# A minibinder against bacterial 3-dehydroquinate dehydratase

Target sequence: MRIRIINGPNLNKLGTREPQIYGNLSYEELKKNLVAYGIEHEVQIEVLQSNHEGQLIDWLQQTDAFDKLIINPAAYSHTSVAVLDALYNLKCPKIEVHISNVHNRESFRSKLITTKGVDGVIAGLGTDGYFSAVDYLIKK

Starting binder: QFSEEIREALDEALDMLDREGAPRGGKARAILAGDDDDDESLEELLAIAEPYAKKNNASATILLALLRALRRRRRRRRRR

The predicted pose of the binder on its target:
């Protein structure tokens, strides 16, 4: 079983700004911790990040029907019909993750276009949300 | 068998252990490759790797996960 974790814009800067929102864990540390978590649970975890909407779409299109998906679209959650359409075409289980509680920030962050294309949403639990999504998907 | 990311992290972790005066890199590589079935050495490597993983050394975290996965596989094999 493979779980793909696809991260959108600016998530590669995790740990360098806004620690009250995102904590102090760097993106590289998060990535390695997720890969190690997969090893511990005997699942393959692939962690990808891009600032480019098209790259996120290409990775979604390359996702196999037997994969499982965790996606943090970052800002594209609020604006990208293109990412939403790519999610609709996937047949695998899909969980959207947000590190912050997007509903307790600027009003425009409460609109989540991409969530209509996933099976569930985890928000506001910091980076632990990724691990909770993995735990859920392992059982599926 | 290992992805490029896992292999790079493993190499970094083993190099770190050799620099810290724990010259077990060759033995650790043999154990992970399945060329050495020494359970005592596996437990020693786990004990050495754990403090580095606790200090948020991400490569040591991967090494520890690999060693634990190997120990689980060995334990399952013996029960069958």
């Amino acid at each position: 079983m493979r779980i793909r974790i696809i991260n959108g814009p600016n998530l590669n800067k995790l740990g360098t700004r806004e620690p009250q929102i995102y904590g102090n864990l760097s993106y590289e540390e998060l990535k390695k911790n997720l890969v190690a978590y997969g090893i511990e649970h005997e699942v393959q975890i692939e962690v990808l990040q891009s600032n480019h909407e098209g790259q996120l779409i290409d990775w979604l299109q390359q996702t196999d029907a037997f994969d499982k998906l965790i996606i943090n679209p970052a800002a594209y959650s609020h604006t990208s019909v293109a990412v939403l359409d790519a999610l609709y075409n996937l047949k695998c289980p899909k969980i959207e993750v947000h590190i912050s509680n997007v509903h307790n920030r600027e009003s425009f962050r409460s609109k989540l276009i991409t969530t209509k294309g996933v099976d569930g949403v985890i928000a506001g639990l910091g980076t632990d949300g990724y691990f909770s999504a993995v735990d859920y998907l392992i059982k599926k | 068998q290992f992805s490029e990311e896992i292999r790079e992290a493993l190499d970094e972790a083993l190099d770190m252990l050799d620099r810290e005066g724990a010259p077990r890199g060759g033995k650790a590589r043999a154990i992970l490759a399945g060329d050495d079935d020494d359970d005592e050495s596996l437990e020693e490597l786990l004990a050495i790797a754990e403090p580095y993983a606790k200090k948020n050394n991400a490569s040591a975290t991967i090494l520890l996960a690999l060693l634990r996965a190997l120990r689980r596989r060995r334990r399952r094999r013996r029960r069958r």

All structures and binding effects described here were computed, and none was measured.

## Helix 4 and the target helix

The first mutant combined two binder replacements, glutamate 5 to lysine and isoleucine 62 to valine, and was predicted to bind worse than the starting design. Glu5, in helix 1, had formed a salt bridge with target Lys31, while Ile62, in helix 4, had rested against target Lys32, Val35 and Ala36. The mutant had no reliable bound position. Lys5 may have repelled Lys31, but this pair alone could not assign blame.

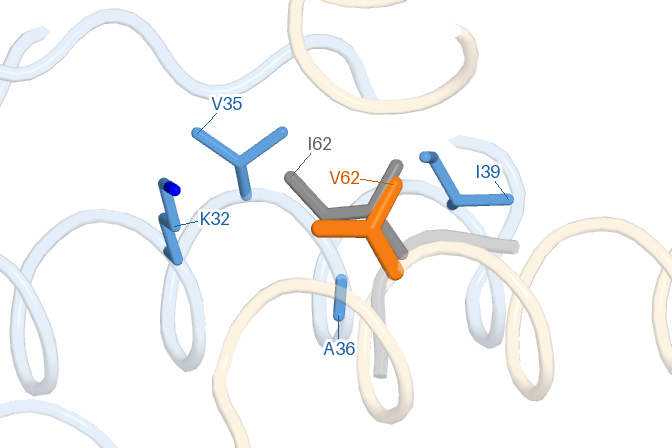
Isoleucine 62 to valine beside target Lys32, Val35, Ala36 and Ile39, with the old side chain gray, the new one orange and target residues blue. Dashes in these pictures mark polar contacts in a single prediction; the description keeps to bonds found in a majority of the models.

Isoleucine 62 to valine on its own outperformed the starting design in silico and became the running best. Valine, one carbon shorter, touched only target Lys32, so the contacts did not explain the gain. The comparison did point to Lys5 as the liability in the first mutant.

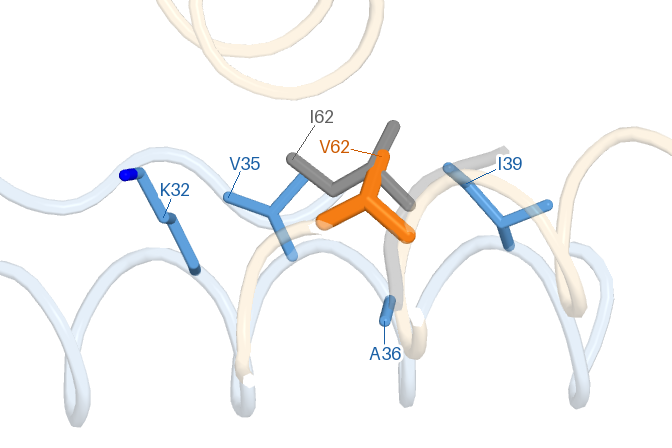
Isoleucine 62 to valine, with target Lys32, Val35, Ala36 and Ile39.

Leucine 70 to glutamate was predicted to be very harmful. Leu70, in helix 4, had no lasting contact with the target, yet the mutant could not be placed with confidence. Perhaps the leucine supported the binder's own fold, a job poorly suited to a charged side chain.

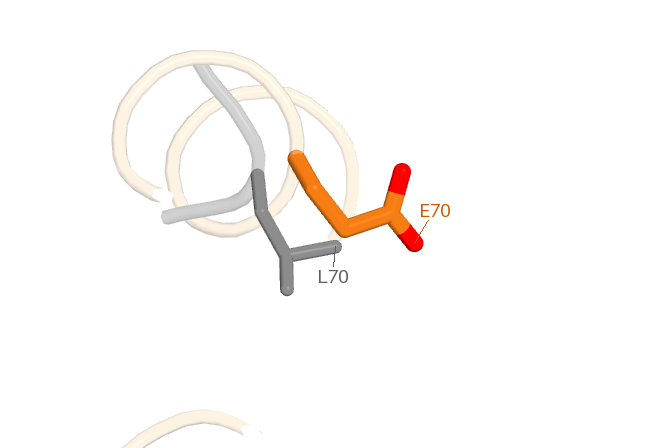
Leucine 70 to glutamate, with no target residue near enough to draw.

With alanine 65 to proline and arginine 68 to asparagine, the binder was expected to be far weaker. Ala65 had nestled against target Ala36, Ile39 and Glu40, and Arg68 had paired with Glu40. No dependable complex emerged. Proline disrupts helical hydrogen bonding and asparagine cannot form a salt bridge, so either could have contributed.

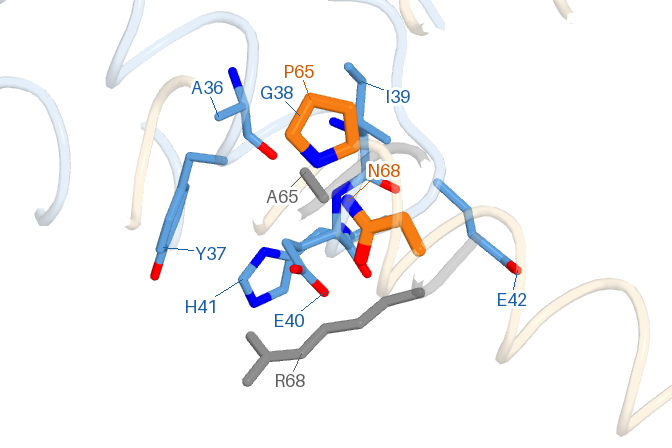
Alanine 65 to proline and arginine 68 to asparagine, laid onto the earlier pose beside target Ala36, Ile39 and Glu40.

Leucine 66 to isoleucine with arginine 76 to alanine underperformed in silico. Ile66 still touched target Ile39, but Ala76 gave up the salt bridge to target Glu42, and binder Arg72 lost its hydrogen bond to the Glu40 backbone. Those polar losses offered a plausible reason, although the replacements were not separated.

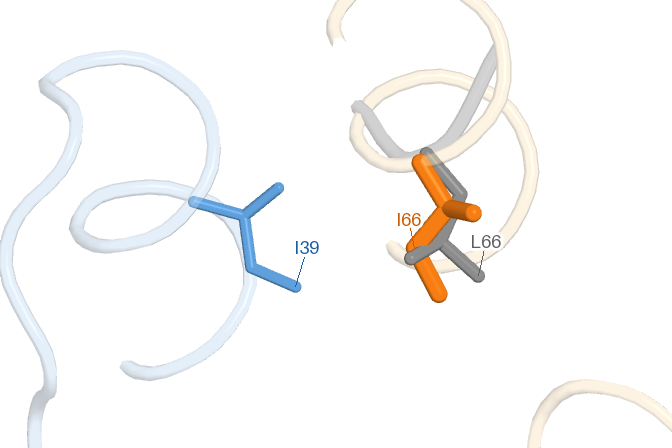
Leucine 66 to isoleucine, with target Ile39.

## Helix 1 and the middle of helix 4

Glutamate 5 to glutamine together with alanine 9 to phenylalanine was predicted to strengthen binding, and both joined Val62 in the running best. Glu5, which by then only leaned on target Lys31, gave way to a glutamine that touched Val35 and hydrogen-bonded to the backbone of Val47, in a target strand. Ala9 had reached only target Lys32, whereas Phe9 covered Lys31, Lys32 and Val35. Lysine's long carbon stem can make a good resting surface for an aromatic ring. Either new interaction, or both, may have produced the gain.

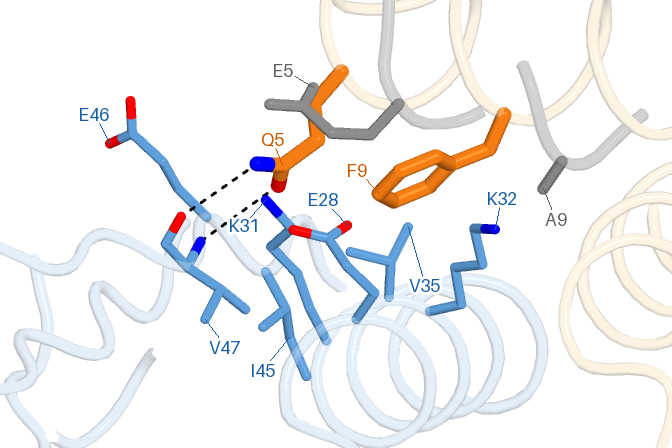
Glutamate 5 to glutamine and alanine 9 to phenylalanine, with target Lys31, Lys32, Val35 and Val47.

The next mutant, leucine 66 to glutamate, was predicted to bind much worse. Leu66 had made a hydrophobic contact with target Ile39, and with glutamate the binding arrangement became uncertain. Shielding a charge from water against a nonpolar side chain was probably costly.

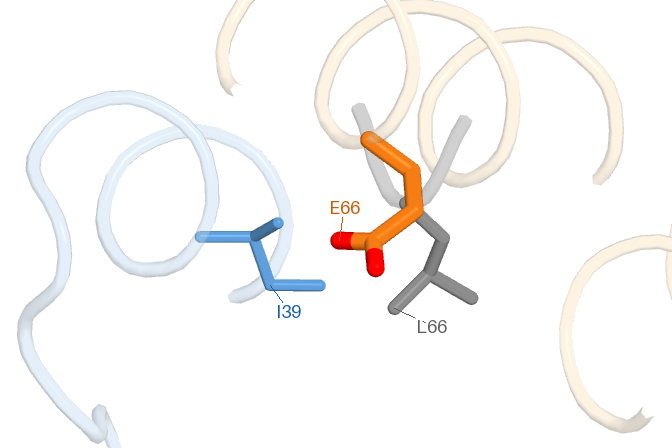
Leucine 66 to glutamate, with target Ile39.

Alanine 65 to leucine plus arginine 72 to lysine underperformed badly in silico. Ala65 had fitted against target Ala36, Ile39 and Glu40, while Arg72 had bonded to the Ile39 and Glu40 backbones and formed salt bridges with Glu40 and Glu42. The mutant yielded no trustworthy pose. Leucine may have been too bulky, or lysine may have failed to match arginine's several hydrogen-bond donors despite having the same charge.

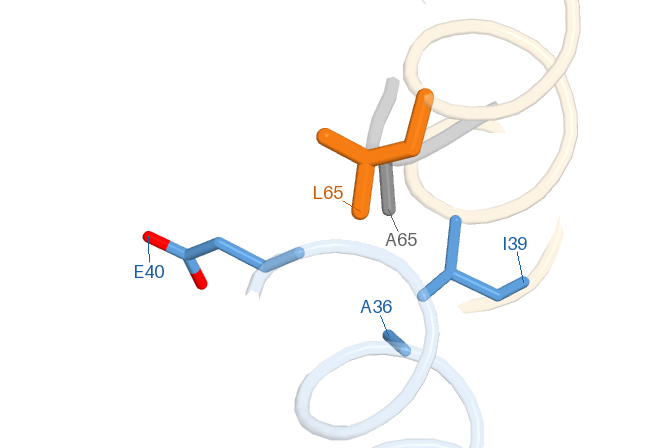
Alanine 65 to leucine, with target Ala36, Ile39 and Glu40.

Pairing glutamate 12 to arginine with leucine 64 to valine was predicted to weaken binding greatly. Binder Glu12 had formed a salt bridge with target Lys32, whereas Leu64 had only grazed Glu40. The mutant's placement was unreliable. Reversing the charge opposite Lys32 seemed the likelier cause, though valine also favors helices less than leucine does.

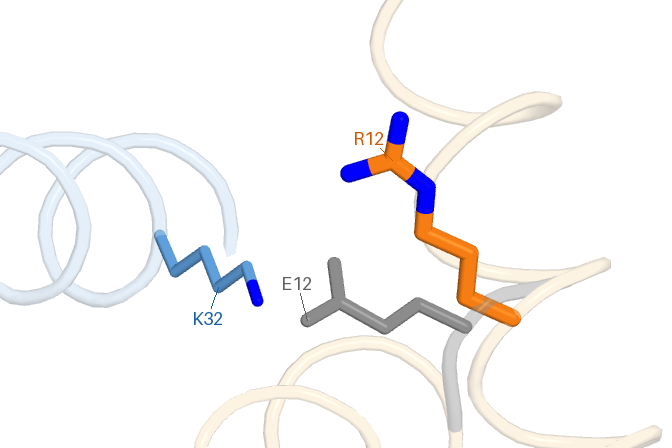
Glutamate 12 to arginine, with target Lys32.

Glutamine 5 to isoleucine and glutamate 12 to threonine gave what was expected to be a much weaker binder. No convincing complex was found. Isoleucine lacks a polar group to take over Gln5's bond to target Val47, and threonine lacks the charge that paired Glu12 with target Lys32. Both mutants that removed Glu12 had thus fared poorly, but each carried a second replacement.

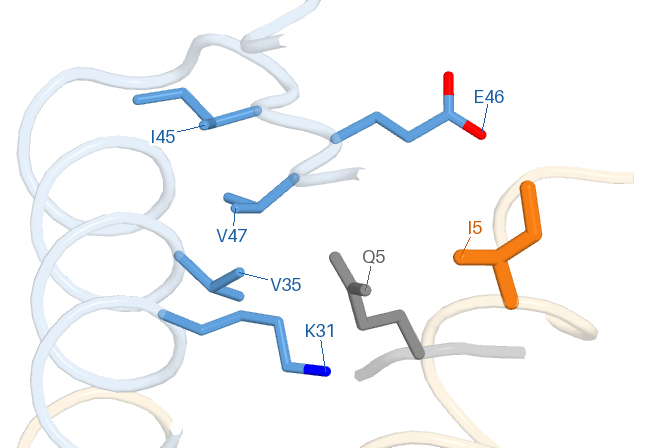
Glutamine 5 to isoleucine, laid onto the earlier pose beside target Lys31, Val35 and Val47.

Glutamine 5 to tyrosine was predicted to be harmless, scarcely differing from the running best, which kept Gln5. Tyrosine preserved the contact with target Val35 and the hydrogen bond to the Val47 backbone. It also touched target Glu46, while binder Ile6 lost contact with Val35. Hydrogen bonding therefore appeared to matter more than size at this position.

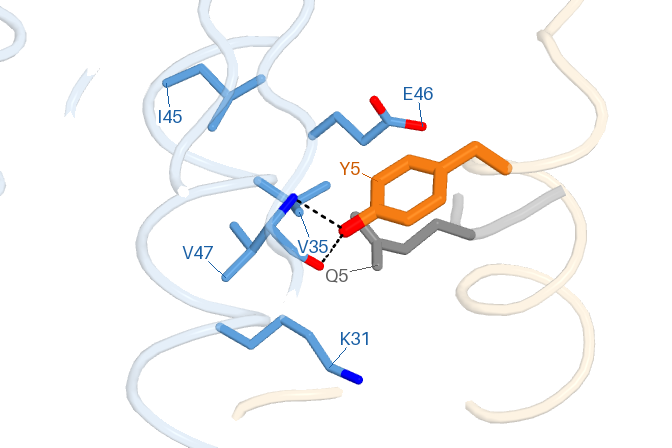
Glutamine 5 to tyrosine, with target Val35, Glu46 and Val47.

## Around target Lys32, Val35 and Ile39

A mutant carrying phenylalanine 9 to aspartate and threonine 61 to arginine was predicted to bind worse. Of Phe9's partners on the target, Lys31, Lys32 and Val35, Asp9 retained only Lys32. Thr61 had merely brushed target Asn33 and Ala36, whereas Arg61 lay against Asn33 and hydrogen-bonded to it. Losing the ring may have outweighed that new bond, though neither replacement was tested alone.

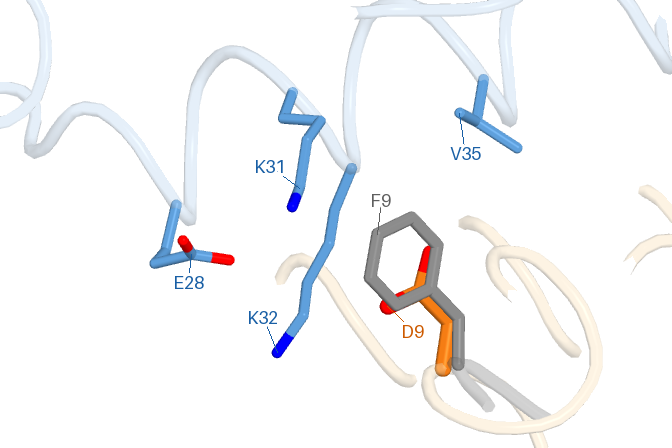
Phenylalanine 9 to aspartate, with target Lys31, Lys32 and Val35.

Valine 62 to isoleucine, a return to the starting residue, was predicted to be harmful. Isoleucine kept the contact with target Lys32 and regained Val35 and Ala36. Valine had now been favored in two backgrounds despite touching less. The smaller residue may have let the helices settle together more comfortably, but the contacts did not show this.

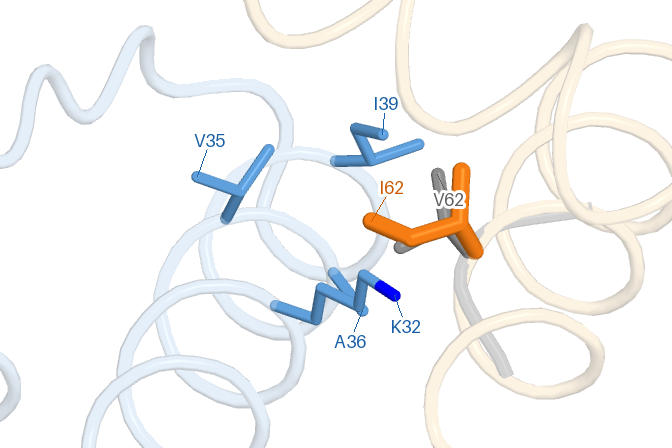
Valine 62 to isoleucine, with target Lys32, Val35, Ala36 and Ile39.

Isoleucine 6 to glutamate was predicted to be helpful and entered the running best. Ile6, in helix 1, had touched target Val35 and Ile39, while Glu6 touched only Ile39 and formed no salt bridge. The contacts left the benefit unexplained. Unlike position 66, this site may have let the charged tip stay in water.

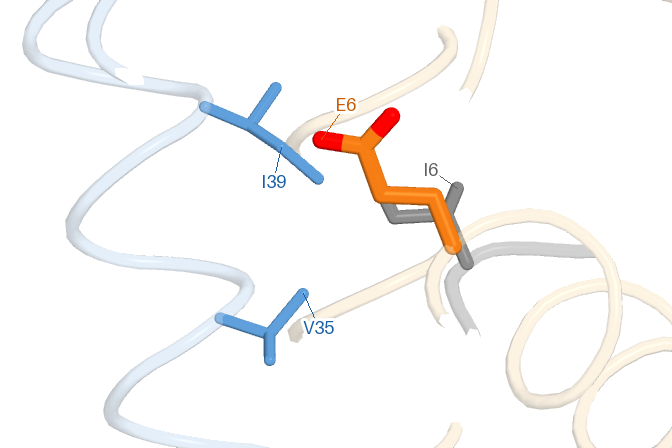
Isoleucine 6 to glutamate, with target Val35 and Ile39.

Arginine 24 to lysine with serine 59 to aspartate outperformed the running best in silico, and both were carried forward. Binder position 24, in a loop, made no persistent target contact with either residue. In helix 4, Ser59's hydrogen bond to target Lys32 became a salt bridge from Asp59, which also lay against that lysine. Giving Lys32 a second acidic partner alongside Glu12 was the more plausible benefit, although it was not isolated.

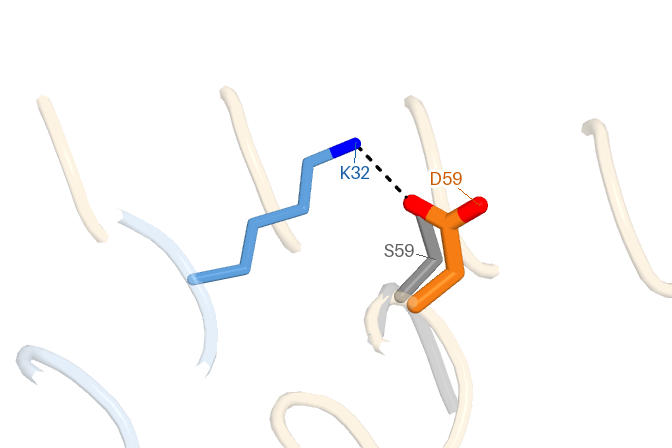
Serine 59 to aspartate, with target Lys32.

Alanine 58 to proline combined with leucine 66 to arginine was predicted to weaken binding sharply. Pro58 still touched target Glu29 and Lys32, Arg66 still touched Ile39, and binder Gln5 gained contact with Val35. However, binder Asp59 no longer lay against Lys32, and Arg72 lost both its bond to the Ile39 backbone and its salt bridge with Glu40. Either the proline or the charge at position 66 may have shifted helix 4.

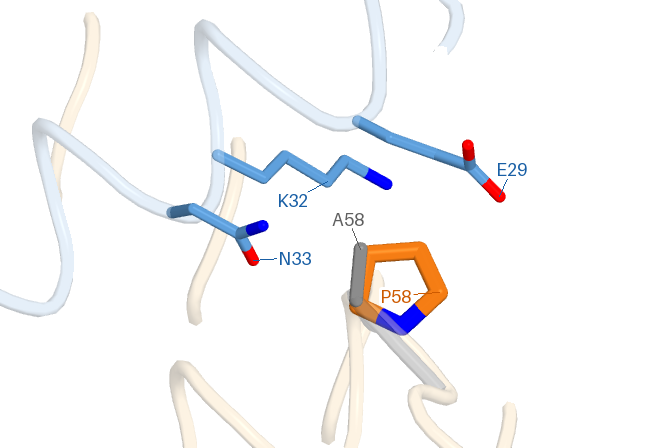
Alanine 58 to proline, with target Glu29, Lys32 and Asn33.

## The whole interface

The best design overall carried Gln5, Glu6, Phe9, Lys24, Asp59 and Val62. It was predicted to bind far better than the starting design, with a confidently modelled interface.

Final binder: QFSEQEREFLDEALDMLDREGAPKGGKARAILAGDDDDDESLEELLAIAEPYAKKNNADATVLLALLRALRRRRRRRRRR

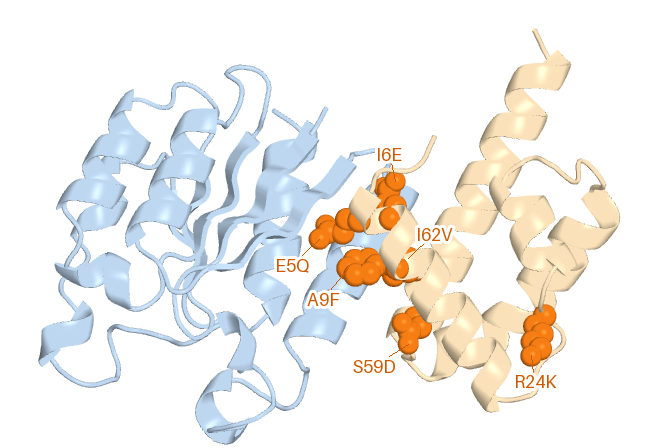
The final complex, with the target pale blue, the binder pale orange and side chains that differ from the start as orange spheres.

The predictions favored a binder whose helices 1 and 4 matched the changing chemistry along the target helix. Target Lys32 suited acidic partners at binder positions 12 and 59, while target Glu40 and Glu42 suited arginines at 68, 72 and 76. For packing, the favored binder residues were an aromatic ring at 9 over target Lys31, Lys32 and Val35, small alanines at 58 and 65, valine at 62, and leucine at 66 against target Ile39. Binder position 5 did best with a neutral hydrogen-bonding residue, glutamine or tyrosine, at the target Val47 backbone, and position 6 preferred glutamate to isoleucine.

The predictions argued against lysine at binder position 5, isoleucine at 62, and glutamate at 66 or 70. Prolines in helix 4, bulk at 65, arginine at 66, and loss of Phe9, Glu12 or the interface arginines also looked worth avoiding, although that evidence came only from paired replacements.